# Reshaping a nanobody against a TauD/TfdA-like protein

The surface this nanobody covers is mostly helical: a hydrophobic patch with a glutamate beside it, an arginine at one edge and a little strand at another. It belongs to a TauD/TfdA-like domain-containing protein from Gammaproteobacteria. Every structure and outcome here is a computed view of the interface, with nothing measured in a lab.

Target sequence: MLFSAYTEESLSGIGHVVQDIEQVNKYTDGLRERISGLFKSAESRFGVSFSVPSGSYFQIEGPFGLVRANLVYANEGNGTFGRVVLRKHTLDEQGREAWPEIWAFRILKDGDILMGDNGPRLHNSGNTPDEHRNVATQPLVESIVLSAMKPR

Starting nanobody: QVQLVESGGGLVQAGGSLRLSCAASGRVDDLFSIGWFRQAQGKEREFVATIRLLLGFTYYTNSVKGRFTISRDDATNTVYLQMNSLKPEDTAIYYCAAGKEYTYDPFMRPEDVDYWGQGTQVTVSS

In silico complex, binder last:
């Protein structure tokens, strides 16, 4: 595989990377707490447990098995965002552990959530009242579970 | 095909309580959400409460929050609306509603409802 040199176009927006990461980070702990609270409220109904292992954004375990979420930062044209990648524990054909990506969502620098990489935007920004942020997080938690239950 | 049958409506004094039931039958495994709407005389049908069946998340319109509780009995496919501290402005026909599709809003919109019950009258006297 041959790699090209970076150009002026590809370097556009790099000067804001640190600032964008700082903006995203204002929202990451609060979002994780809301996700945790929603799983806890559903625990008796669905049997899903939630934890935060060292080095991960979170982990869930339930009837579907074990899913781990990791937060990485990425840049697309005009800004940097947080991307939460969900990986499901499985075994390959040789019986070795594998962690295929099953879904992702994005934490934008204004705090809003992008479902998947290009799906609907959930309003979770600082202008949204706290109780509305909790309710707006419900479909995200449902999507996490649905992705964990999807065959393959 | 899903059928929704409401019961439990009636006349009650202000400050009193009622419990509505919505029994769902037929292809109930297709449902994503069950909830309640109400329609007062001369007004449009309005959302009251919903329960989303995957994880049991609930949502209430502001005017009933803290007074009404929605719940589900999975064994009987019955959804309940416990209405406490009733006020005269709660007087309406209450409709059970069910939707088949996952939606991103925590509440139900009328256009997203696939099945309606026939309604049950709740009257709160002052």
């Amino acid at each position: 595989m041959l790699f090209s040199a970076y150009t002026e176009e590809s370097l556009s927006g790099i000067g804001h990377v640190v600032q964008d990461i700082e903006q995203v980070n204002k929202y990451t702990d609060g979002l994780r707490e809301r996700i945790s609270g929603l799983f806890k409220s559903a625990e008796s109904r669905f049997g899903v447990s939630f934890s935060v292992p060292s080095g991960s954004y979170f982990q869930i375990e339930g009837p579907f098995g074990l899913v781990r979420a990791n937060l990485v930062y990425a840049n697309e044209g005009n800004g940097t965002f947080g991307r939460v990648v969900l990986r499901k524990h499985t075994l390959d054909e040789q019986g070795r552990e594998a962690w295929p990506e099953i879904w992702a969502f994005r934490i934008l620098k204004d705090g809003d959530i992008l479902m998947g990489d290009n799906g609907p935007r959930l309003h979770n920004s600082g202008n949204t009242p706290d109780e509305h942020r909790n309710v707006a997080t419900q479909p995200l938690v449902e999507s996490i579970v649905l992705s964990a239950m999807k065959p393959r | 095909q899903v059928q929704l049958v409401e019961s439990g409506g009636g006349l009650v004094q202000a400050g009193g309580s009622l419990r509505l039931s919505c029994a769902a039958s037929g292809r109930v495994d297709d449902l994503f959400s069950i909830g309640w709407f109400r329609q007062a005389q001369g007004k449009e049908r309005e959302f009251v409460a919903t329960i989303r069946l995957l994880l049991g998340f609930t949502y209430y319109t502001n005017s009933v929050k803290g007074r009404f509780t929605i719940s589900r009995d999975d064994a009987t496919n019955t959804v309940y609306l416990q209405m406490n501290s009733l006020k005269p402005e709660d007087t309406a026909i209450y409709y059970c509603a069910a939707g088949k599709e996952y939606t991103y809003d925590p509440f139900m919109r009328p256009e997203d409802v696939d099945y309606w019950g026939q309604g049950t009258q709740v009257t709160v006297s002052s």

Numbering runs sequentially along each chain and follows no antibody scheme. The binder's CDR2 loop sits around target E142, while CDR3 reaches across target P139 to the strands. Each round makes substitutions in the parent, the best binder design so far.

## Round 1: Y to Q at position 59

Predicted affinity goes up, and this variant becomes the parent. In CDR2, glutamine rests on target V135 as tyrosine did, while binder P106 and F107 gain contacts with target P139 and V135, respectively. The slimmer side chain may let CDR3 settle closer.

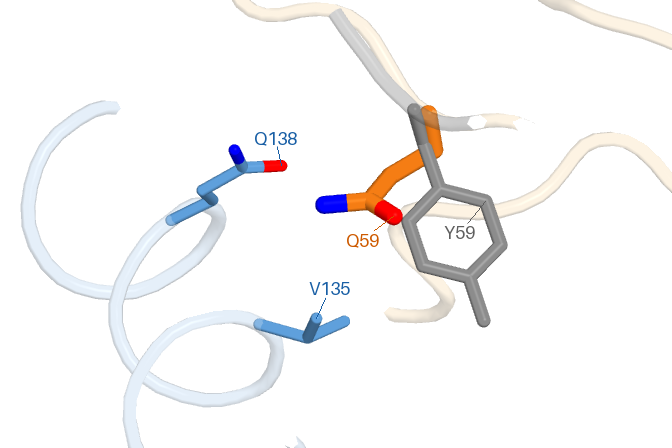
Y to Q at position 59 beside V135 and Q138, with the old side chain gray, the new one orange and target residues blue. Each close-up shows one of several predicted models, with close polar atoms joined by dashes; only those that persist from model to model count as bonds in the text.

## Round 2: L to G at position 54, F to L at position 57

Make these substitutions and predicted binding goes down, so the parent stays. Glycine trades leucine's packing on target E142, V145 and L146 for a backbone hydrogen bond to R45. Binder L57 no longer reaches target E142. Reduced hydrophobic coverage is a plausible cost.

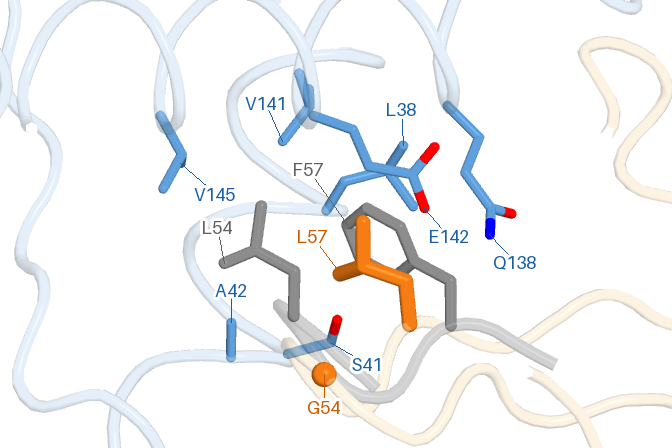
L to G at 54 and F to L at 57, with target L38, V141 and E142.

## Round 3: L to A at position 54, L to P at position 55

This variant is modelled as a far worse binder than the parent and is dropped. The two leucines cover target A42, F46, V141, E142, V145 and L146, and the variant has no reliable placement. Proline may also distort the loop.

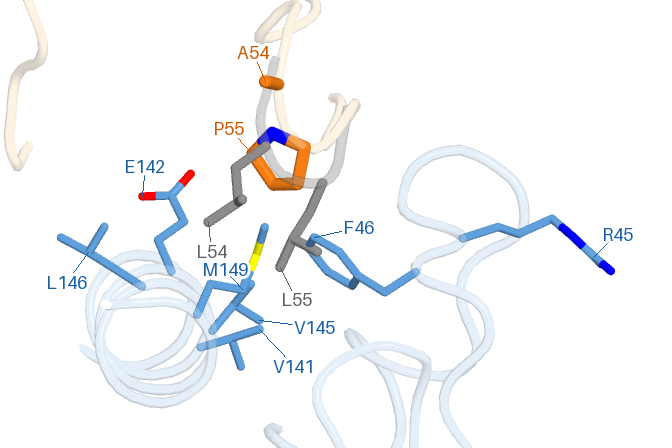
L to A at 54 and L to P at 55, with target F46, V145 and L146.

## Round 4: Y to W at position 104

With tryptophan in place, the nanobody is expected to bind worse, so tyrosine stays. The larger CDR3 ring keeps target M115 and P120 and adds P139. These contacts do not explain the decline.

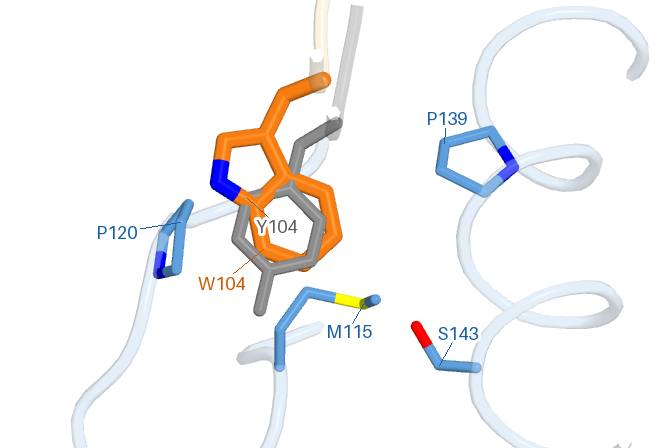
Y to W at 104, with target M115, P120 and P139.

## Round 5: Y to L at position 102

Predicted affinity rises, and leucine is carried forward. In CDR3, tyrosine hydrogen-bonds to target S143 and the P139 backbone and lies against E142 and L146. Leucine keeps only E142, so the gain has no evident source in the contacts.

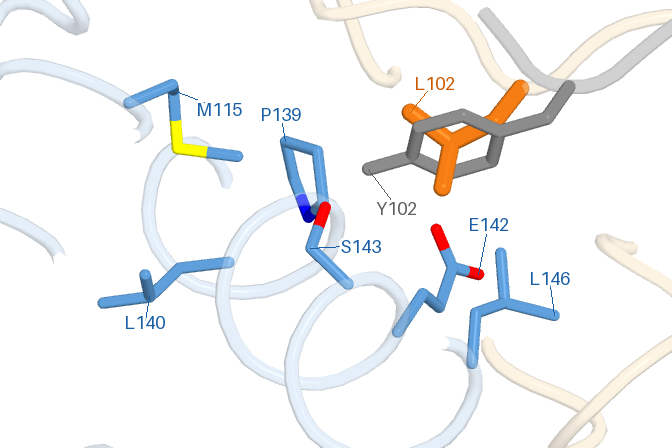
Y to L at 102, with target P139, E142 and S143.

## Round 6: R to L at position 52, L to S at position 55

Make this pair and computed binding falls sharply, leaving the parent in place. Binder R52 had formed a salt bridge with target E142, and binder L55 had filled the hydrophobic patch. No dependable bound arrangement emerges, and either loss could be responsible.

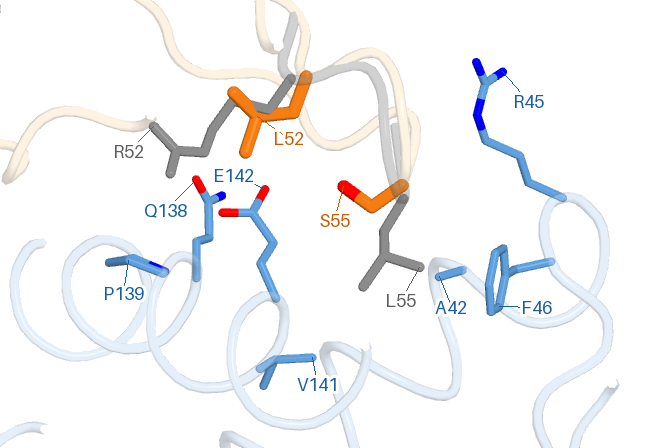
R to L at 52 and L to S at 55, overlaid on the parent's pose near target F46 and E142.

## Round 7: L to K at position 54, G to W at position 56

The variant is a far worse binder in the prediction and is set aside. Lysine gives up target E142, V145 and L146 and only grazes F46. Tryptophan leans on target R45, which glycine hardly reached, while binder L55 loses target A42. Added charge or bulk may unseat the loop.

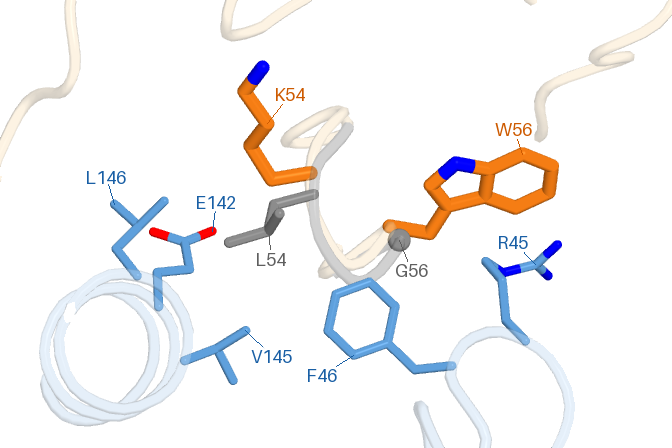
L to K at 54 and G to W at 56, with target R45, F46 and V145.

## Round 8: F to N at position 107

With asparagine here, expected binding is about the same, and the parent is kept. Phenylalanine only brushes target V135, and asparagine makes no lasting contact, suggesting that this ring contributes little.

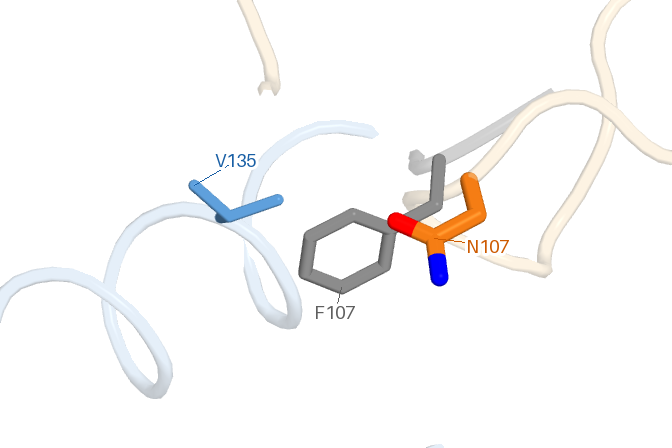
F to N at 107, with target V135.

## Round 9: L to V at position 102, F to I at position 107

Predicted affinity goes down, and neither substitution is kept. Valine loses target E142 and just skims L146, while isoleucine loses the faint touch on V135. Since position 107 tolerates asparagine, the shorter side chain at 102 is the likelier cause, though it is not tested alone.

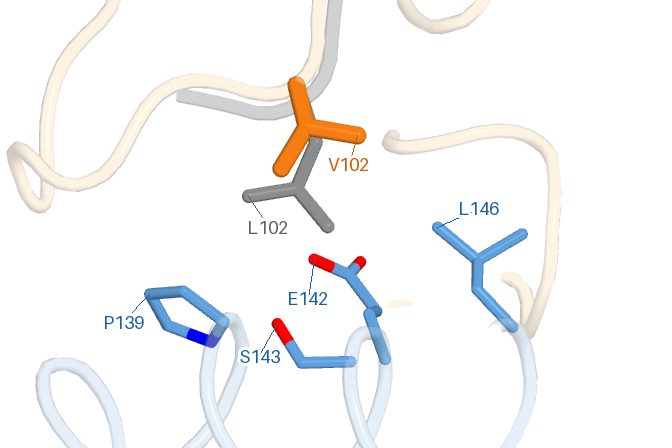
L to V at 102, with target E142 and L146.

## Round 10: L to R at position 53, L to D at position 55

Introduce these charges and modelled binding drops steeply, so the parent stands. The variant finds no convincing pose. Binder L53 had lain just within reach of target R45, which could repel an arginine. Aspartate at 55 would face the hydrophobic patch, where burying a charge is costly.

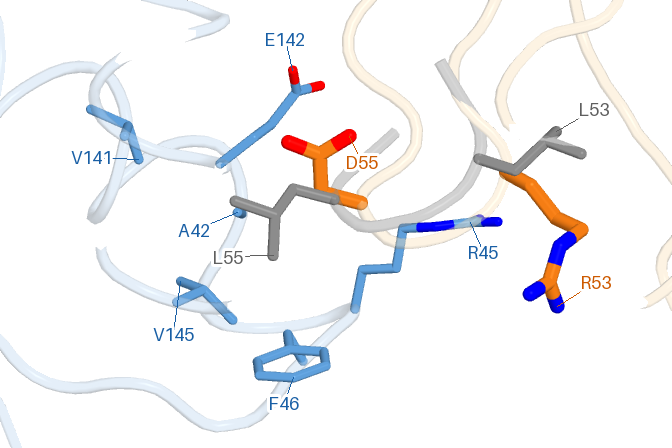
L to R at 53 and L to D at 55, overlaid on the parent's pose near target R45 and F46.

## Round 11: P to F at position 106, F to P at position 107

This variant is a better predicted binder and becomes the parent. F106 keeps proline's contact with target V135 but not P139, and P107 gives up a marginal touch on V135. Elsewhere, binder Q59 gains a hydrogen bond to target Q138, and binder K65 and L102 meet target E131 and P139, respectively. The pair may help by repositioning its surroundings.

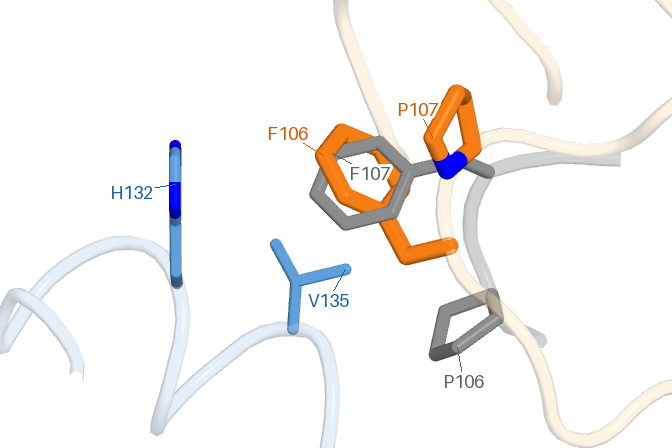
P to F at 106 and F to P at 107 near target H132 and V135, with the old binder laid onto the new pose.

## Round 12: R to F at position 52, F to L at position 57

With these in place, the nanobody is expected to bind far worse, and both are discarded. F52 lies against target Q138 and cannot replace the salt bridge to E142. L57 keeps target L38 and Q138 but loses V141 and E142. Both losses may matter.

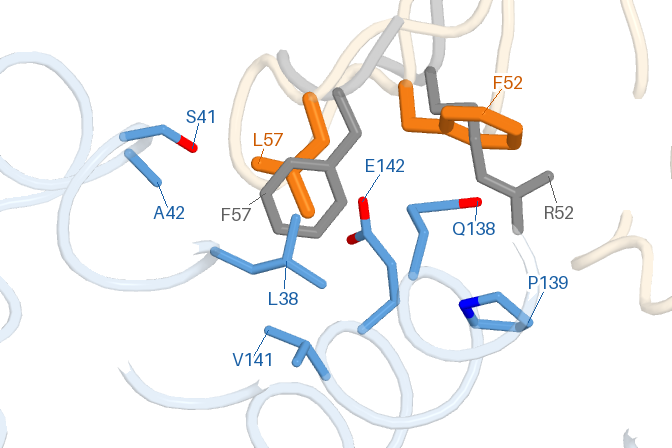
R to F at 52 and F to L at 57, with target L38, Q138 and E142.

## Round 13: L to A at position 54

Predicted affinity falls, so leucine stays. Alanine has no lasting hold on target E142, V145 or L146, and binder L55 and L102 lose target A42 and E142, respectively. Leucine's reach appears to support its neighbors' packing as well as its own.

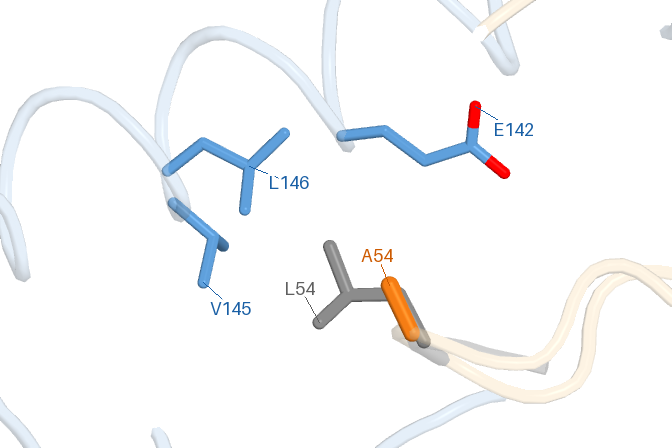
L to A at 54, with target E142, V145 and L146.

## Round 14: F to L at position 32, Y to F at position 104

Make both and computed binding goes far down, leaving the parent unchanged. Position 32, in CDR1, loses target E142. Without its hydroxyl, the ring at 104 keeps target M115, P120 and P139 but loses L122. The two effects cannot be separated.

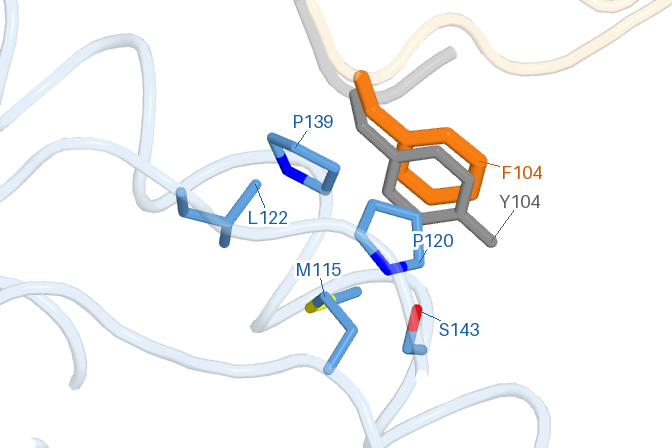
Y to F at 104, with target M115, P120 and L122.

## Round 15: R to S at position 52, Q to Y at position 59

This variant is modelled as a much poorer binder and is dropped. Serine hydrogen-bonds to target E142 but lacks arginine's charge and packing. Tyrosine keeps target V135 and loses the hydrogen bond to Q138.

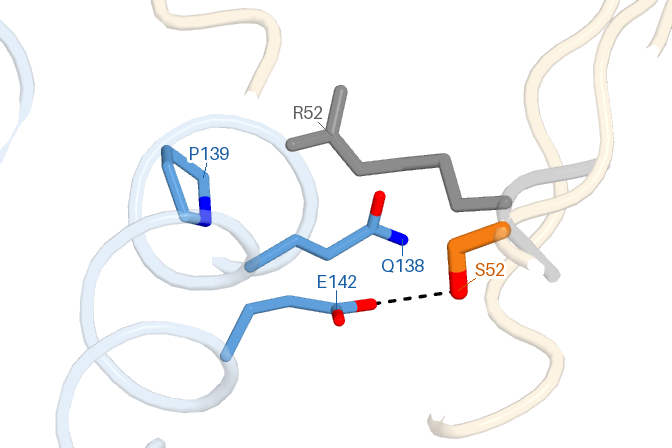
R to S at 52, with target Q138, P139 and E142.

## Round 16: L to Q at position 55

With glutamine here, expected binding is far worse, so leucine remains. Leucine nestles among target A42, F46, V141, E142 and V145, whereas the variant cannot be placed reliably. This substitution alone is enough, probably because the patch offers little to a polar amide.

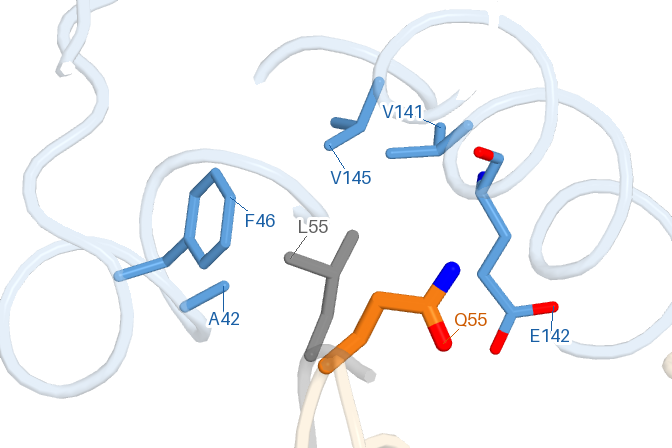
L to Q at 55, overlaid on the parent's pose near target A42, F46 and V141.

## Round 17: Q to Y at position 59

Predicted affinity goes down, and glutamine is retained. Tyrosine still touches target V135, but the Q138 hydrogen bond goes, and binder K65 loses its packing on target E131. The decline is smaller than in round 15, suggesting that losing binder R52 adds its own cost there.

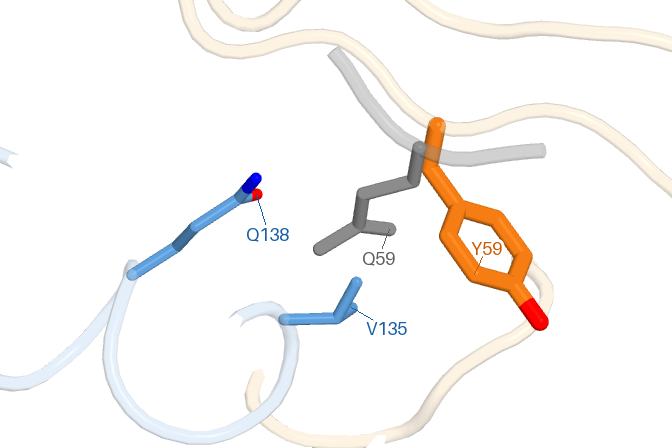
Q to Y at 59, with target V135 and Q138.

## Round 18: Y to Q at position 104

Make this substitution and predicted binding drops sharply, so tyrosine stays. Glutamine keeps none of the ring's contacts with target M115, P120, L122 and P139. Binder F32, L55 and K65 also lose contacts, so the ring may steady the wider interface.

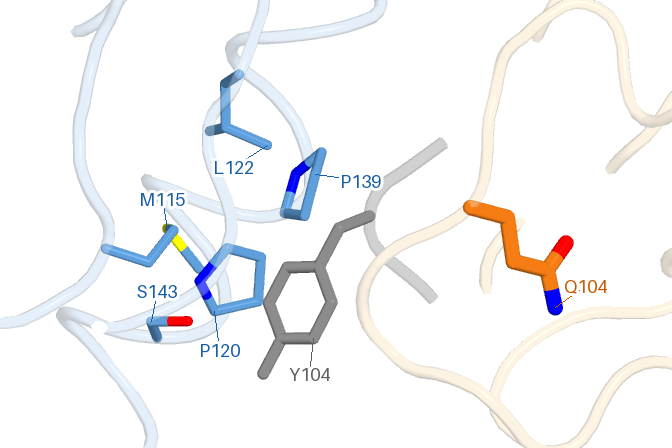
Y to Q at 104, with target M115, P120, L122 and P139.

## What this target wants

The best design comes from round 11 and is predicted to bind far better than the start. It carries Y to Q at position 59, Y to L at position 102, P to F at position 106 and F to P at position 107.

Final nanobody: QVQLVESGGGLVQAGGSLRLSCAASGRVDDLFSIGWFRQAQGKEREFVATIRLLLGFTQYTNSVKGRFTISRDDATNTVYLQMNSLKPEDTAIYYCAAGKELTYDFPMRPEDVDYWGQGTQVTVSS

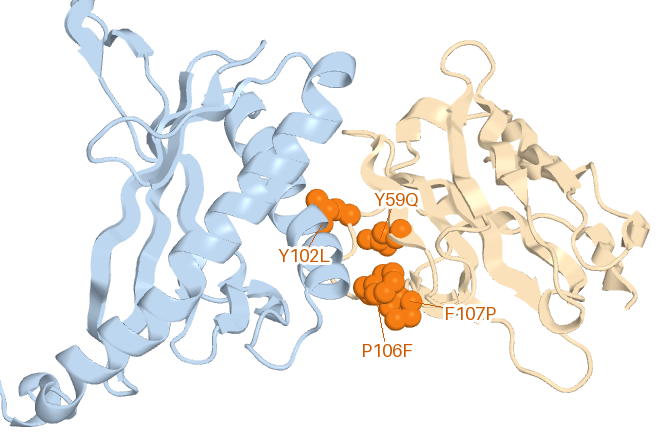
The final complex, with the target pale blue, the binder pale orange and side chains that differ from the start as orange spheres.

The predictions favor a hydrophobic CDR2, with leucines at 54 and 55 covering the target patch around F46, V141 and V145. They also favor keeping binder R52 paired with target E142, and binder F32 and F57 against that glutamate, although these positions change only alongside others. At 59, glutamine beats tyrosine and can hydrogen-bond to target Q138.

In CDR3, the predictions favor tyrosine at 104 against the target's strands, leucine at 102, and phenylalanine at 106 together with proline at 107. They argue against shortening 54, putting a polar side chain at 55, removing the positive charge at 52, and either enlarging or removing the ring at 104.